# Side-chain changes in a minibinder against a Bacillota DNA repair methyltransferase

Target, methylated-DNA--[protein]-cysteine S-methyltransferase (possibly a single domain): MQYYSTYHSPLGPFYLWFSDNQLFYASFSREGGEQFASKNRLGTSIPQLPLPDTFAEDLSAYFQGRRVEFDWPLLLLGTPFQLQVWEQIRRIPHGSFSTYKQIAQKLGSRAYRAVGQAVGANPVSIIVPCHRVLGTHGLGGYGGGLNVKRLLLELENVTLAPNLQA

Starting minibinder, 68 residues: SNRKRVTSRFEGGYLVIRDERRRGRILRIPKPRRSFARVRVERYPDRVIFFFYDARGEVFALLILKVR

The predicted pose of the binder on its target:
């Protein structure tokens, strides 16, 4: 059974999309979830249902600045390269960060642009913490906008050097 | 290697996986709408990862589950 849920966060509505209680998409864009579900043949006109209480409690704790291990069932759908990148991102701890270069190096790849594209294509915001991936000389990109990325990093008490705040 | 401690079968629209080490705990994994030829299982102390491969041998999905 496919459904989506809305969590009303301090940063605006956060939409979460489930297939048999497996999270497959999450972002601040509901339209993104509809498009992703359709592209992956998970259905159209997916109904909205209440977020399970334990998931809502985890999100509430996270947005209060607490360290949360999101141990929810997670279904990642993508290309072989995207899946490799997203698995590396998933391992970045709360309050820490990595860089596009470091991720590429761990994959034995010099395709830094391709890594950046895969990071930007992350289907599961926050739970796969692409906001924790930075450029060498700046924040890099973020699908929800750099203001959201900066706020998420601040929420996690990540202290950025002045050259990364731009 | 932990891969031989999980058995699997298809049952209706689901891949049914039995974990022999966890008293036969049953996981029901919905079949991807995209055709797949193989599933591989990797076990970690805190999670299990299922890798779904298409007929060309390319992975197209991961399912990540927390375990005790």
């Amino acid at each position: 059974m496919q459904y989506y849920s809305t969590y009303h966060s301090p940063l605006g509505p956060f939409y979460l999309w489930f297939s048999d209680n497996q999270l497959f998409y999450a972002s601040f864009s509901r339209e993104g979830g509809e498009q992703f579900a359709s592209k992956n043949r998970l259905g159209t006109s997916i109904p909205q249902l209440p977020l399970p209480d334990t998931f809502a409690e985890d999100l509430s704790a996270y947005f209060q600045g607490r360290r949360v291990e999101f141990d929810w069932p997670l279904l990642l759908l993508g290309t072989p390269f995207q899946l490799q990148v997203w698995e590396q991102i998933r391992r970045i701890p709360h309050g820490s960060f990595s860089t596009y270069k470091q991720i590429a190096q761990k994959l034995g790849s010099r395709a830094y642009r391709a890594v950046g594209q895969a990071v930007g294509a992350n289907p599961v915001s926050i739970i796969v913490p692409c906001h924790r991936v930075l450029g060498t000389h700046g924040l890099g990109g973020y699908g929800g906008g750099l203001n959201v990325k900066r706020l998420l990093l601040e929420l996690e008490n990540v202290t950025l050097a002045p050259n990364l705040q731009a | 290697s932990n891969r031989k401690r999980v058995t699997s079968r298809f049952e209706g629209g689901y891949l049914v996986i039995r974990d022999e080490r966890r008293r036969g705990r049953i996981l029901r994994i919905p079949k991807p709408r995209r055709s797949f030829a193989r599933v591989r299982v990797e076990r970690y102390p805190d999670r299990v990862i299922f890798f779904f491969y298409d007929a060309r041998g390319e992975v197209f999905a991961l399912l990540i589950l927390k375990v005790r």

The site centers on target strand L74–L77, flanked by loops and by a helix bearing L83, E87 and R90. Binder strand 6 runs along this edge, its F60, L62 and I64 forming backbone hydrogen bonds with target G78, L76 and L74, respectively.

All structures and changes in binding described here are predictions, not measurements. Each mutant alters the binder and is compared with the parent, the best design up to that point.

## A61I

A61I is strongly disfavored by the calculation. Binder A61, on strand 6, only grazes target L76, L77 and L83, and the mutant cannot be placed reliably on the target. A branched side chain may crowd the paired strands, but there is no dependable structure to confirm this.

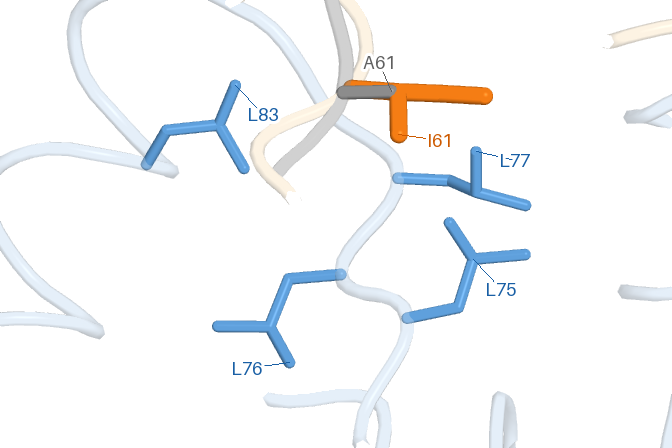
A61I laid onto the parent's pose, with the old side chain gray, the new one orange, and target L75, L76, L77 and L83 blue. In every panel, a dashed line is a polar contact in that particular model; the description keeps to bonds found in a majority of the models.

## P30Y

P30Y underperforms the parent in silico by a wide margin. Binder P30, on strand 3, rests against target D20, whereas tyrosine lies against target L75. The new hydrophobic contact apparently cannot replace proline's compact shape or its restraint on the backbone.

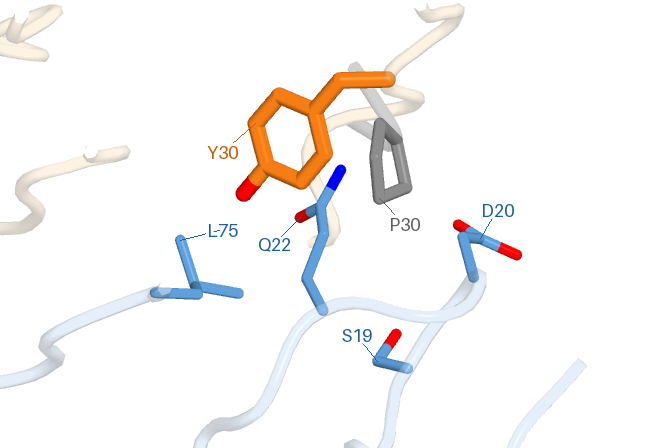
P30Y with target S19, D20, Q22 and L75.

## K66P

K66P is predicted to be helpful and is carried forward. Binder K66, on strand 6, forms a salt bridge with target E69 and touches D71. Proline gives up the bridge but lies against both D71 and P73 of the target, suggesting that a small, rigid ring suits this loop better than a flexible charged chain.

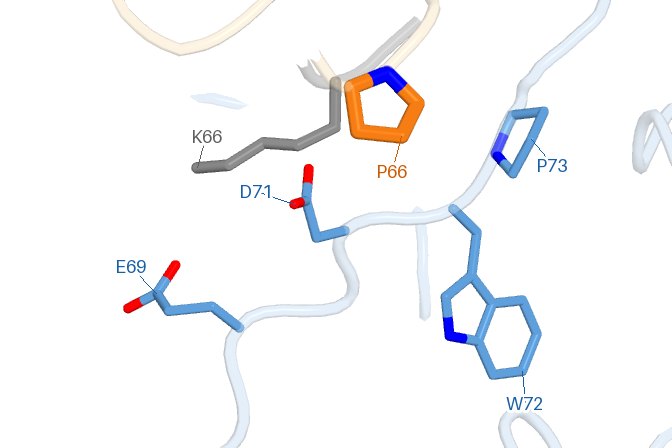
K66P with target E69, D71, W72 and P73.

## P30Y on the K66P parent

In this background, P30Y is disfavored by the calculation. Binder P30 now sits against target S19 and L42, and tyrosine trades both for L75. Binder R33 also loses target R41, so the larger ring may displace the neighboring segment.

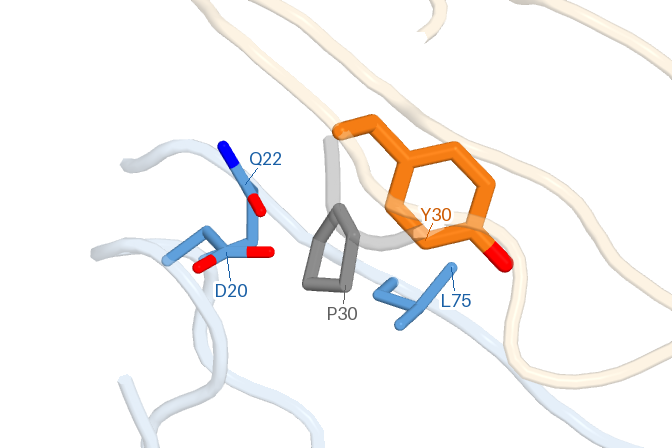
P30Y with target D20, Q22 and L75, the parent laid onto the mutant's pose.

## L63F

L63F is predicted to be very harmful. Either side chain at this strand 6 position contacts target Q22 and L75, but the mutant loses the contact between binder R33 and target R41. With the local partners unchanged, the penalty may reflect a poorer fit of the broad aromatic ring.

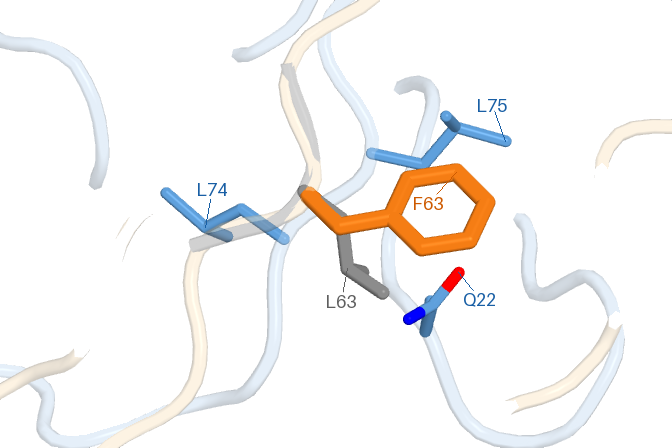
L63F with target Q22, L74 and L75.

## P30L

The calculation strongly disfavors P30L. Leucine gives up proline's contacts with target S19 and L42 and only brushes Q22, while binder R33 parts from target R41. Hydrophobic character alone seems insufficient here.

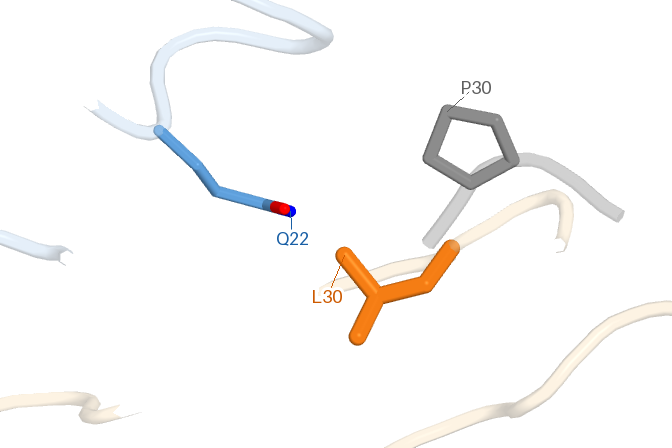
P30L with target Q22, the parent laid onto the mutant's pose.

## P30M

P30M underperforms in silico. Methionine leaves target S19 and L42 and scarcely reaches D20 and Q22. Binder R33 and L63 also lose target R41 and L75, respectively. Aromatic, branched and flexible replacements all fall short, which points to a role for proline's own geometry.

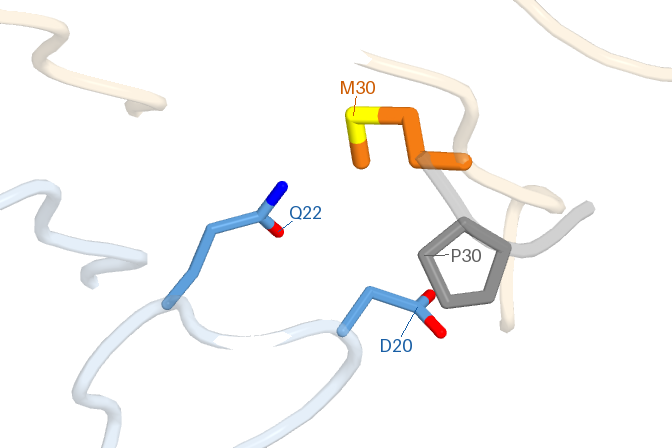
P30M with target D20 and Q22, the parent laid onto the mutant's pose.

## F60L

F60L is heavily disfavored by the calculation. The backbone hydrogen bond from binder F60 to target G78 disappears, leaving glancing contacts with target L76, L77, G78 and L83, and binder L62 loses target E87. Because the lost bond belongs to the backbone, the phenyl ring probably acts indirectly, holding this end of strand 6 in place.

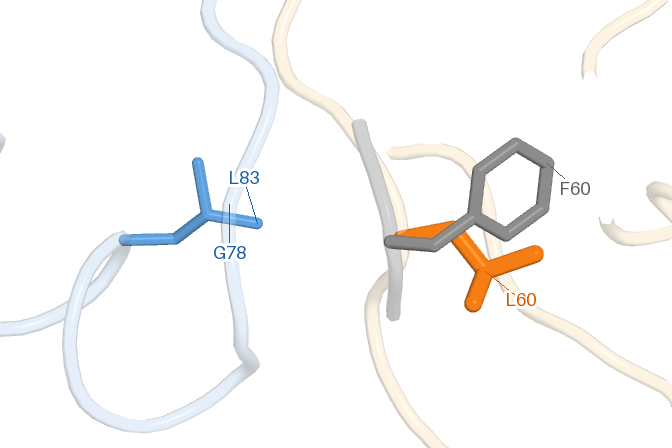
F60L with target G78 and L83.

## L62A

L62A is predicted to be harmful. Alanine keeps the backbone hydrogen bond to target L76 but loses leucine's contacts with L83 and E87 on the target helix. Elsewhere, binder R33 exchanges target R41 for a hydrogen bond to Q2. Strand pairing appears to benefit from a side chain long enough to reach the helix.

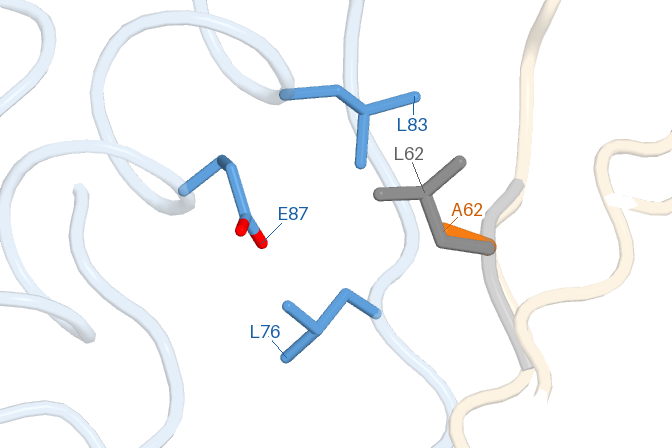
L62A with target L76, L83 and E87.

## K31I

K31I greatly outperforms the parent in silico, and the parent becomes K31I+K66P. Neither lysine nor isoleucine at this strand 3 position makes lasting contact with the target. Binder P30 gains target L75 and binder R33 loses target R41, which hardly explains so large an effect. One possibility is that isoleucine, a β-branched residue suited to strands, steadies the binder's fold.

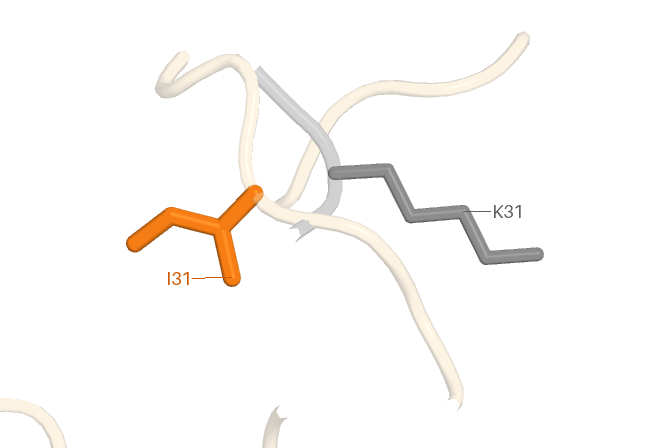
K31I, with no target residue near enough to draw.

## P66R

P66R is predicted to be very harmful. Arginine restores the salt bridge to target E69 and keeps D71, but loses P73. Binder P30 moves from target S19 to D20 and binder I64 gains side-chain contact with target L74, while binder Y14 and I29 lose target Q2 and L75, respectively. Both lysine and arginine fare worse than proline, so the salt bridge seems less valuable than the ring's fit.

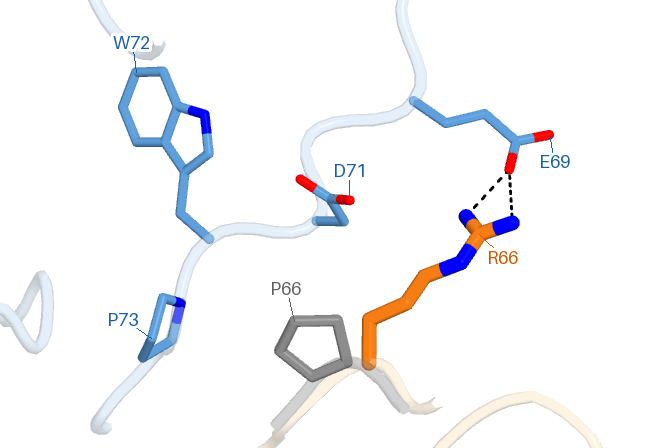
P66R with target E69, D71, W72 and P73.

## E11R

The calculation disfavors E11R. This position on binder strand 1 has no persistent target partner before or after the charge reversal, so contacts do not explain the result.

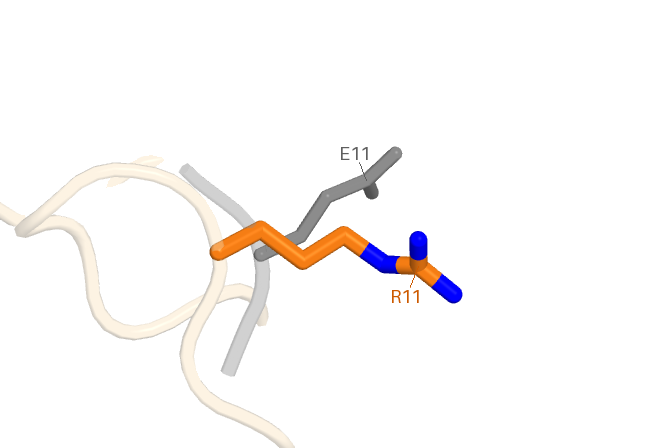
E11R, with no target residue near enough to draw.

## I29D

I29D underperforms the parent in silico. Binder I29, on strand 3, lies against target L75, whereas aspartate finds no stable partner. Binder Y14 and R28 lose hydrogen bonds to target Q2 and Q22, and binder P30 leaves target S19. New contacts from binder P32, R47 and I64 to target L42, R90 and L74 do not compensate. A carboxylate is probably a poor match for this nonpolar patch.

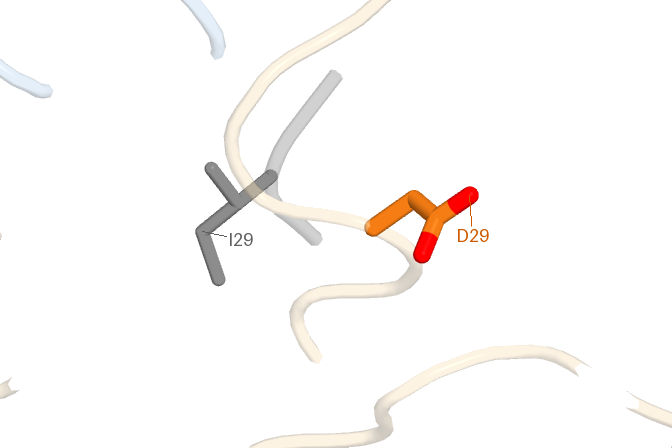
I29D, with the parent laid onto the mutant's pose and no target residue near enough to draw.

## F60L on the K31I+K66P parent

Here F60L is predicted to be severely harmful. Leucine again loses the backbone hydrogen bond to target G78, merely skimming L77 and G78, and binder L62 again parts from target E87. The same losses in two backgrounds support a positioning role for phenylalanine.

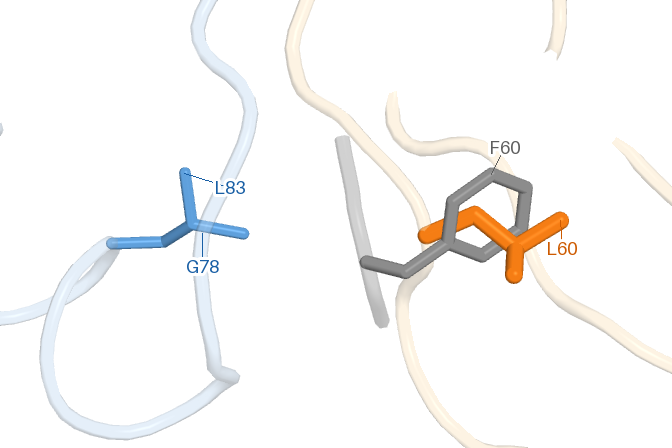
F60L with target G78 and L83.

## D19Y

D19Y is favored by the calculation and joins the parent. Binder D19, on strand 2, has no lasting target contact, whereas tyrosine hydrogen-bonds to target D71 and lies against P73. The binder also shifts: its R21 hydrogen-bonds to target T54 and touches W72, and its R22 makes a backbone hydrogen bond with target D71. In exchange, binder Y14, R28 and I29 release target Q2, Q22 and L75, respectively. Replacing a negative charge with an aromatic hydrogen-bond donor plausibly lets the binder approach this acidic loop.

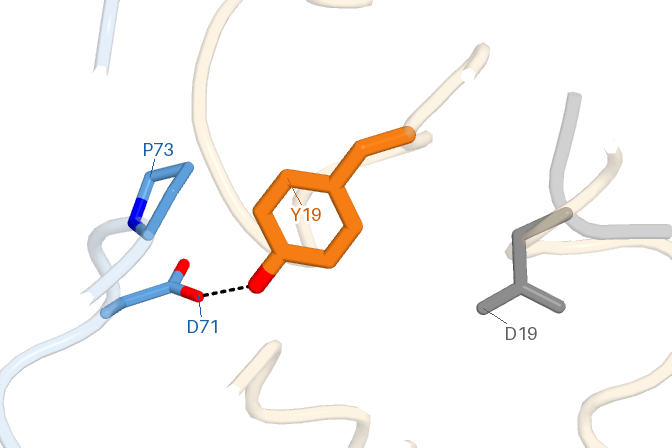
D19Y with target D71 and P73, the parent laid onto the mutant's pose.

## I29H

I29H is predicted to be harmful. In the shifted pose, binder I29 contacts target Q22 and P73. Histidine keeps both, adds target N21 and hydrogen-bonds to the backbone of target D20, while binder I64 and P66 gain target L76 and W72. However, binder L27 loses target N21 and W72, and binder R28 loses its backbone hydrogen bond with target N21. The polar ring seems to gain its contacts at the expense of its strand 3 neighbors.

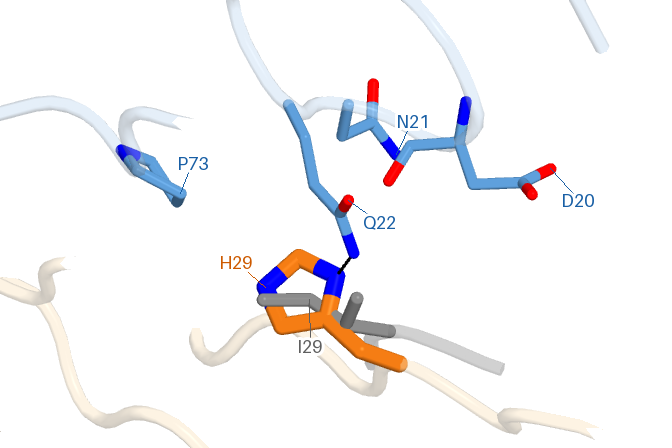
I29H with target D20, N21, Q22 and P73.

## D19Y+K31I+K66P

The best design is D19Y+K31I+K66P, which far outperforms the starting binder in silico and has a confidently predicted interface.

Final sequence: SNRKRVTSRFEGGYLVIRYERRRGRILRIPIPRRSFARVRVERYPDRVIFFFYDARGEVFALLILPVR

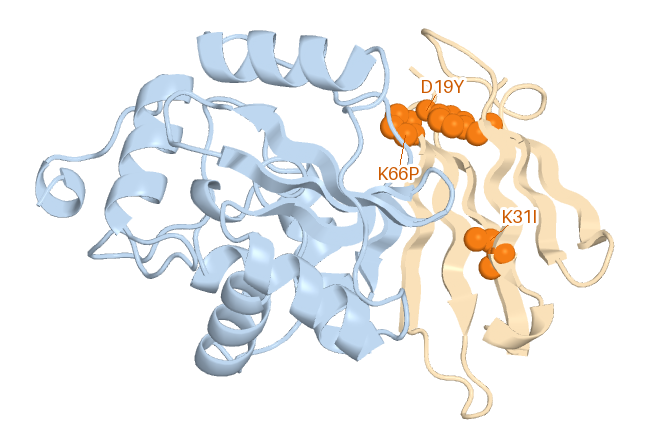
The final complex, with the target pale blue, the binder pale orange and the side chains of D19Y+K31I+K66P as orange spheres.

## What the predictions favor for this target

The modelled interface rests on backbone pairing of binder F60, L62 and I64 with target G78, L76 and L74. Along this binder strand, the predictions favor aromatic phenylalanine at 60, small alanine at 61, leucine at 62 to reach target L83, leucine at 63 against target Q22 and L75, and proline at 66.

A second patch surrounds target D71–P73. Binder Y19 supplies a ring and a hydrogen bond, and the binder's R21–R23 loop adds polar contacts, including salt bridges from R23 to target D58 and D71, although these arginines are untested by substitution. On binder strand 3, the calculation prefers nonpolar isoleucine at 29, proline at 30 and isoleucine at 31, the last without direct target contact.

The predictions argue against extra bulk at binder positions 30, 61 and 63, smaller side chains at 60 and 62, aspartate or histidine at 29, and positive charge at 11 or 66. A new salt bridge or hydrogen bond is not enough to improve predicted binding, and has to be weighed against the contacts lost around it.